The target here is PBS lyase from Methanomicrobiales, possibly just one domain of it, and the binder is a nanobody. The gains, losses and ties described below, like the structures, were all computed, and nothing was measured at the bench.

Target sequence: MPTKIQRGDEMPKASPEKERIEYLISLLRVSDIDTRWRAARTLAGLGDIALSPLLSRVYDDDDNVRLLSIWALGRMGDLRAADAVSRCRDDDNHFVKMASEGAVSRLSR

Starting nanobody: QVQLQESGGGLVQPGGSLRLSCAASGTTLSLFAMGWYRQAPGKERELVASIDMDGRTKYAESVEGRFTISRDNVKNTLYLQMNSLKPEDTAMYYCRDVVENSWGQGTQVTVSS

Numbering runs straight along each chain, not by an antibody scheme. In the modelled complex, the nanobody sat on a mostly helical face of the target. From CDR1, binder F32 lay against target W37, L67, F95 and A99, while binder A33 fitted against target I33 and W37. In CDR2, M53 covered target L67 and F95, and K58 formed a salt bridge with target D32. CDR3 brought R96 to target D34, E100 to target R75, and V98 and V99 to target W37, with the backbones of both valines hydrogen-bonded to target R41. N101 also rested on R41. So the site mixed a greasy, aromatic centre with charged residues around it.

Trial 1 applied S50G, M53Y and V99I to the starting design. In terms of binding the target, the trio presumably made the binder far inferior to the template, which stayed as it was. Y53 kept M53's packing on target L67 and F95 and added a hydrogen bond to N64, and I99 held every contact of V99. G50 touched target I33 as faintly as S50 had. The visible loss was at binder F32, which no longer packed on W37, L67 or A99. That lost aromatic packing may account for part of the drop, but the trial can't say which substitution caused it.

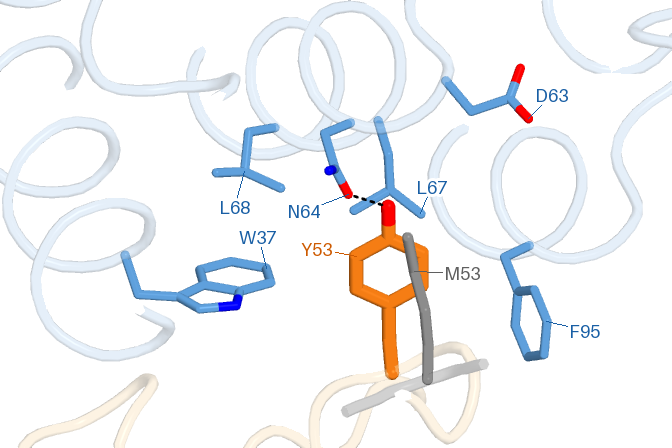
Close-up of M53Y, with the old side chain in gray, the new one in orange and target residues W37, D63, N64, L67, L68 and F95 in blue. These views use one predicted model apiece and draw its polar contacts as dashes; the description keeps to bonds found in a majority of the models.

Trial 2 went back to the same template with D52T, M53L and N101D. In this model, the combination appeared to leave the binder about as good at binding the target as before, so the template was kept. L53 still packed on target F95 but exchanged L67 for M98. T52 packed on target I33, which D52 had hardly reached, and D101 added a salt bridge to the packing on R41. Perhaps the new charge pair offset the altered greasy contacts, but the substitutions weren't separated.

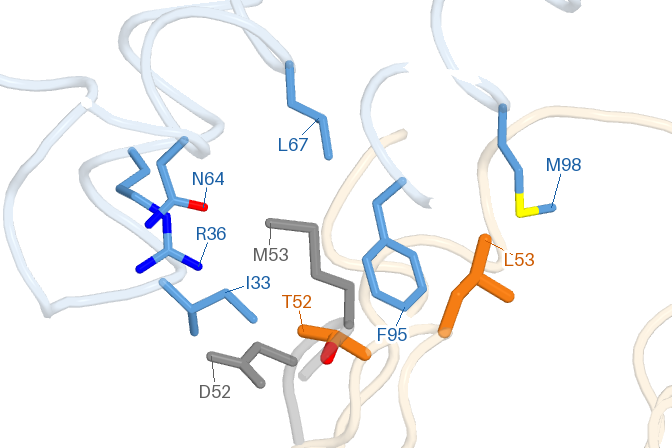
Close-up of M53L and D52T, with target residues I33, R36, N64, L67, F95 and M98.

Trial 3 tested D52Y, K58R and V99I, again on the starting design. Seemingly, the variant's predicted affinity for the target, compared with that of the template, was far lower, and none of the three was carried forward. Before the change, K58 paired with target D32, V99 packed on W37 and W71, and D52 lay only loosely near I33 and R36. The model gave no dependable placement for the variant, so its new contacts can't be read. Arginine keeps lysine's positive charge, so charge at 58 doesn't explain the fall by itself; the cause stays open.

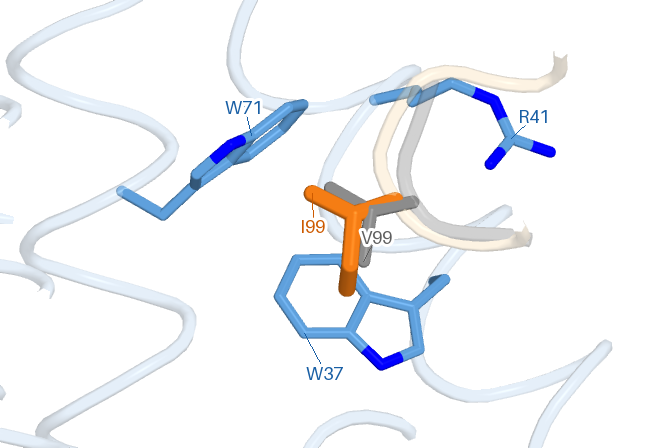
Close-up of V99I, the variant laid onto the earlier design's pose, with target residues W37, R41 and W71.

Trial 4 altered the starting design by M53F and K58Q. Its grip on the target was thereby tightened, according to the prediction, and both substitutions entered the template. F53 kept the packing on target L67 and F95 and extended it to N64. Q58 gave up the salt bridge with D32 but hydrogen-bonded to D32 and to the backbone of target I33. Nearby, D52 gained contacts with I33 and W37, and R56 a hydrogen bond to N64, while F32 lost A99. A flat aromatic ring plausibly suits the greasy patch at L67 and F95, though the gain belongs to the pair.

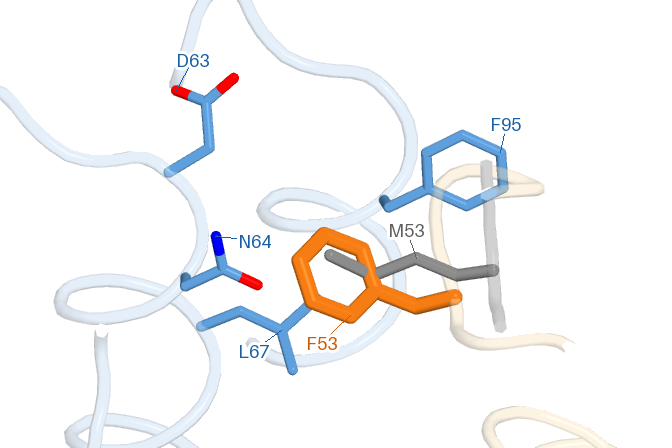
Close-up of M53F, with target residues D63, N64, L67 and F95.

Trial 5 brought in V99I and E100Y. It was through this pair that the binder was modified, and its predicted affinity for the target fell steeply, so the template stood. In that template, E100 made salt bridges with target R75 and R106, and V99 packed on W37 and W71. The variant's pose was too uncertain to show what replaced them. Tyrosine has no negative charge to offer two arginines, which is a likely reason for the drop, but V99I was changed at the same time.

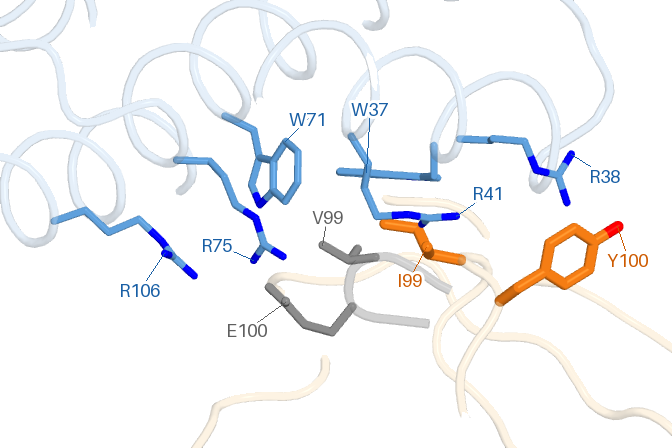
Close-up of V99I and E100Y, the variant laid onto the earlier design's pose, with target residues W37, R38, R41, W71, R75 and R106.

Trial 6 made one substitution, E100A. After it, the binder was predicted to hold the target far more loosely, and E100 was retained. In the template, E100 made the same salt bridges with target R75 and R106. Alanine is small and uncharged, so it can't form either one. The model again settled on no reliable pose, but with nothing else altered, the predicted loss does belong to this position. Losing the negative charge is the simplest inference.

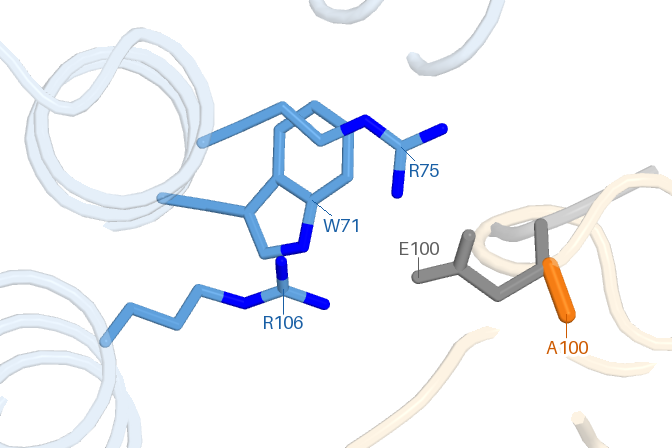
Close-up of E100A, the variant laid onto the earlier design's pose, with target residues W71, R75 and R106.

Trial 7 also made one substitution, F53H. In terms of binding the target, it presumably made the binder superior to the template, and H53 was carried forward. The histidine still packed on target L67 and F95, and it replaced the phenylalanine's packing on N64 with a hydrogen bond. F32 regained A99 and Q58 packed on target I33, while R56 lost its hydrogen bond to N64. Histidine is both aromatic and polar, which probably suits a spot where greasy residues sit beside an asparagine.

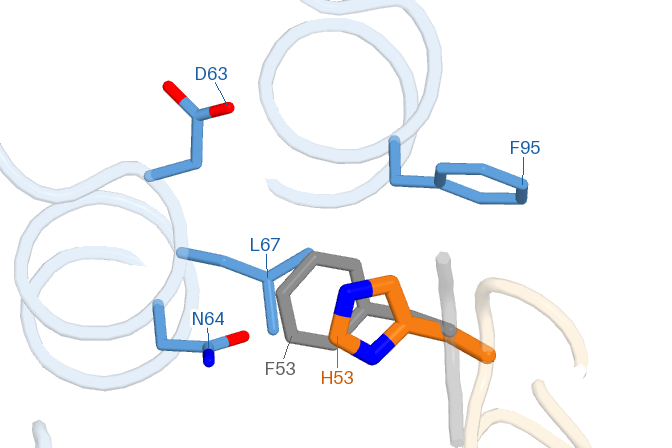
Close-up of F53H, with target residues D63, N64, L67 and F95.

Trial 8 combined A33K, Q58H and N101F. In this model, the set appeared to leave the binder far worse at binding the target, and the template didn't move. Previously, binder A33 packed on target W37, Q58 bonded to D32 and the backbone of target I33, and N101 lay on R41. No trustworthy pose came out for the variant. A long, charged lysine where a small alanine had fitted against tryptophan is one plausible problem, but the three changes can't be told apart.

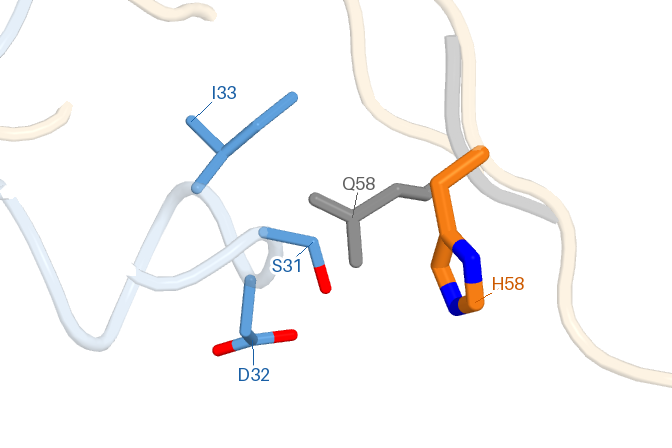
Close-up of Q58H, the variant laid onto the earlier design's pose, with target residues S31, D32 and I33.

Trial 9 tried Q58K with N101D. Seemingly, the variant's predicted affinity for the target, compared with that of the template, was lower, and Q58 and N101 stayed. K58 only grazed target D32, without forming a salt bridge, and Q58's hydrogen bonds were gone. D101 kept the packing on R41. Binder A33 lost W37, although V98 gained target I33 and D54 gained F95. The missing hydrogen bonds at 58 may explain the decline, with N101D as a possible contributor.

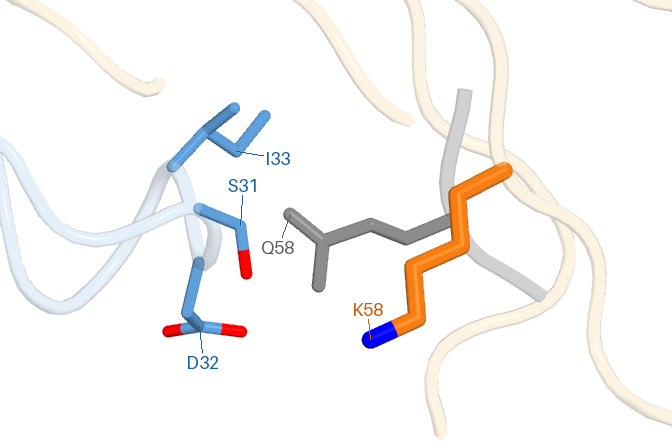
Close-up of Q58K, with target residues S31, D32 and I33.

Trial 10 altered the template by S50G, D52N and E100D. Its grip on the target was thereby greatly loosened, by the model's estimate, and all three were dropped. D100 still made the salt bridge with target R75. N52 had only a hydrogen bond to R36, where D52 had a salt bridge with R36 and packing on target I33. G50 brushed I33 as weakly as S50 had. Losing the negative charge at 52 may have hurt, but so could the shorter acid at 100.

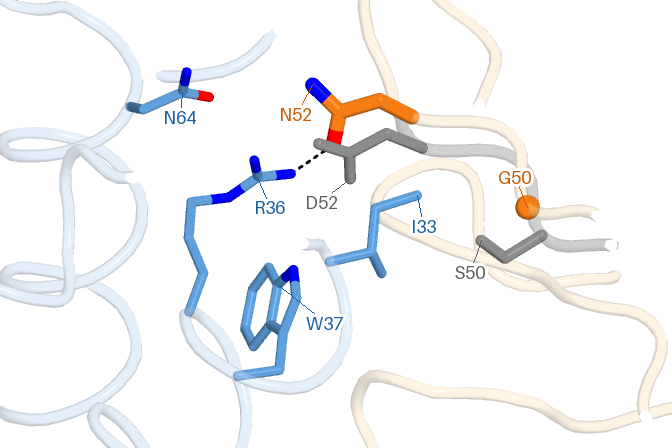
Close-up of D52N and S50G, with target residues I33, R36, W37 and N64.

Trial 11 put in S50D, G55D and Q58K. It was through these three that the binder was modified, and its predicted affinity for the target rose, so all of them joined the template. D50 packed on target I33, which S50 had scarcely met. K58 this time formed a salt bridge with D32, in place of glutamine's hydrogen bonds. D55, like G55, had no lasting contact with the target. The restored charge pair at 58 plausibly helped, but the credit is shared, and the contacts show no role for D55.

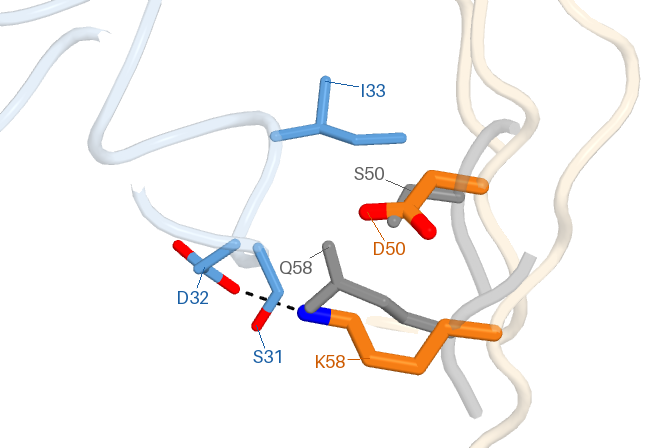
Close-up of Q58K and S50D, with target residues S31, D32 and I33.

Trial 12 changed only H53L. After it, the binder was expected to grip the target less tightly, and H53 stayed. H53 had packed on target L67 and F95; L53 kept F95 alone. Leucine is greasy but has no aromatic ring, which may be why it covered this patch less well.

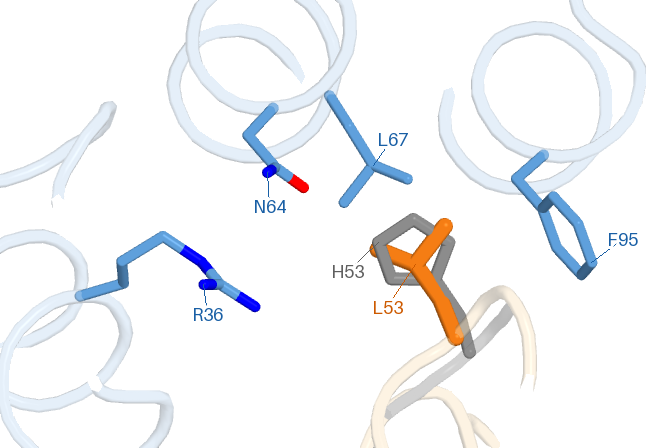
Close-up of H53L, with target residues R36, N64, L67 and F95.

Trial 13 changed only A33M. In terms of binding the target, it presumably made the binder far inferior to the template, so A33 remained. M33 actually packed on target I33 and W37, which A33 had met only lightly. In exchange, binder V98 lost its packing on target I33 and its backbone hydrogen bond to R41. The bulkier side chain probably disturbed CDR3, costing more than its own contacts returned.

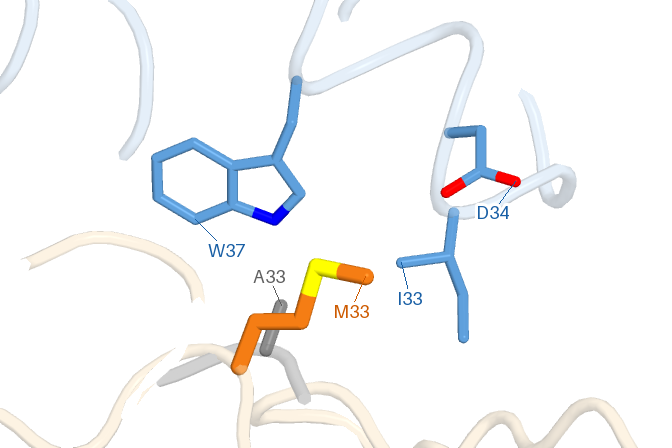
Close-up of A33M, with target residues I33, D34 and W37.

Trial 14 joined D50S, H53L and N101D. In this model, the trio appeared to leave the binder far worse at binding the target, and the template was unchanged. The contacts don't explain it: S50 still packed on target I33, L53 on L67 and F95, and D101 on R41, while binder A33 and Y37 even gained contacts. H53L had already looked harmful alone, but how much D50S or N101D added is unknown.

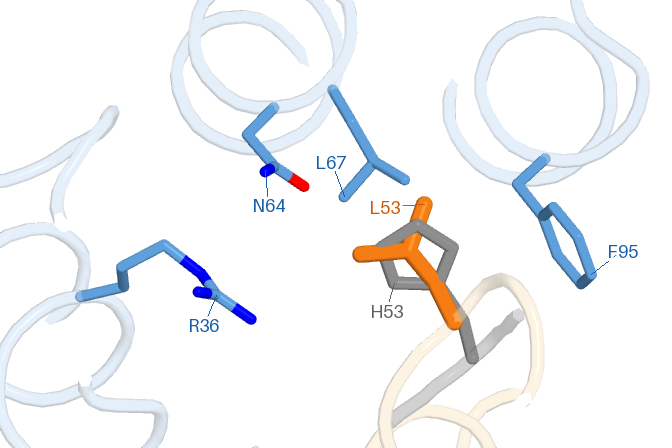
Close-up of H53L as made in trial 14, with target residues R36, N64, L67 and F95.

Trial 15 paired F32Y with D52I. Seemingly, the variant's predicted affinity for the target, compared with that of the template, was far lower, and neither was kept. Y32 moved from target M98 to W37. I52 held the packing on target I33 but lost D52's salt bridge with R36, as an uncharged side chain must. That loss is a reasonable suspect, though F32Y may share the blame.

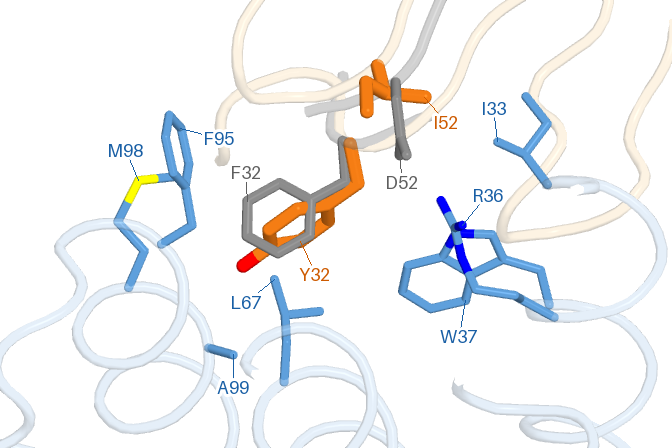
Close-up of F32Y and D52I, with target residues I33, R36, W37, L67, F95, M98 and A99.

Trial 16 introduced F32Y, R96K and V98D. The binder's grip on the target was thereby badly loosened, the model predicted, and the template held. V98 had packed on target I33 and W37, R96 had paired with D34, and F32 had lain on M98. The variant gave no pose firm enough to read. A negative charge at 98, facing greasy residues, is a likely fault, but it wasn't tested alone.

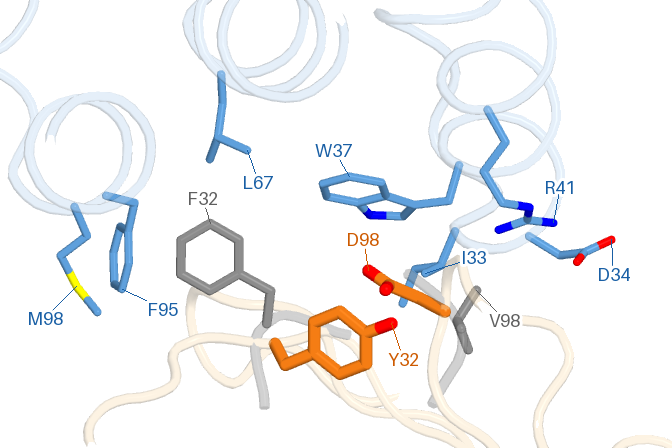
Close-up of V98D and F32Y, the variant laid onto the earlier design's pose, with target residues I33, D34, W37, R41, L67, F95 and M98.

The overall best was therefore the template set in trial 11, predicted to bind far better than the starting design. It differs from the start by S50D, M53H and G55D; position 58 went to glutamine and came back to lysine.

Best design: QVQLQESGGGLVQPGGSLRLSCAASGTTLSLFAMGWYRQAPGKERELVADIDHDDRTKYAESVEGRFTISRDNVKNTLYLQMNSLKPEDTAMYYCRDVVENSWGQGTQVTVSS

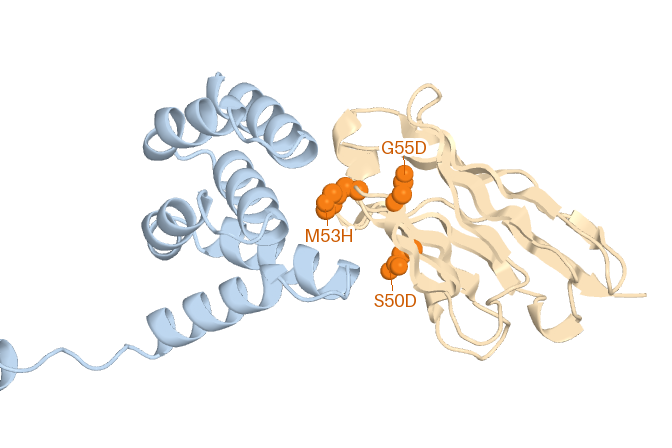
The whole final complex, with the target in pale blue, the binder in pale orange and the side chains that differ from the start as orange spheres.

As for what this target wants, the predictions favor an aromatic side chain with some polarity at 53, against target L67 and F95. Histidine beat both phenylalanine and leucine in single changes, while tyrosine was only seen in a losing group. They also favor an acid at 100 facing R75: alanine failed alone, and even the shorter aspartate came with a large loss, though in company. Position 33 should stay small, so that V98 can keep its place against target I33 and W37.

Other lessons are softer. Keep the acid at 52 once it pairs with R36; threonine was tolerated in a group before that pairing existed. At 58, lysine looks good when it really reaches D32, and glutamine can serve through hydrogen bonds. Aspartate at 50 arrived with a gain, but was never isolated. Keep F32, R96, V98 and V99, since every group that changed them fell far, even where isoleucine at 99 kept the contacts. N101D never brought a predicted gain, so N101 is the safer choice.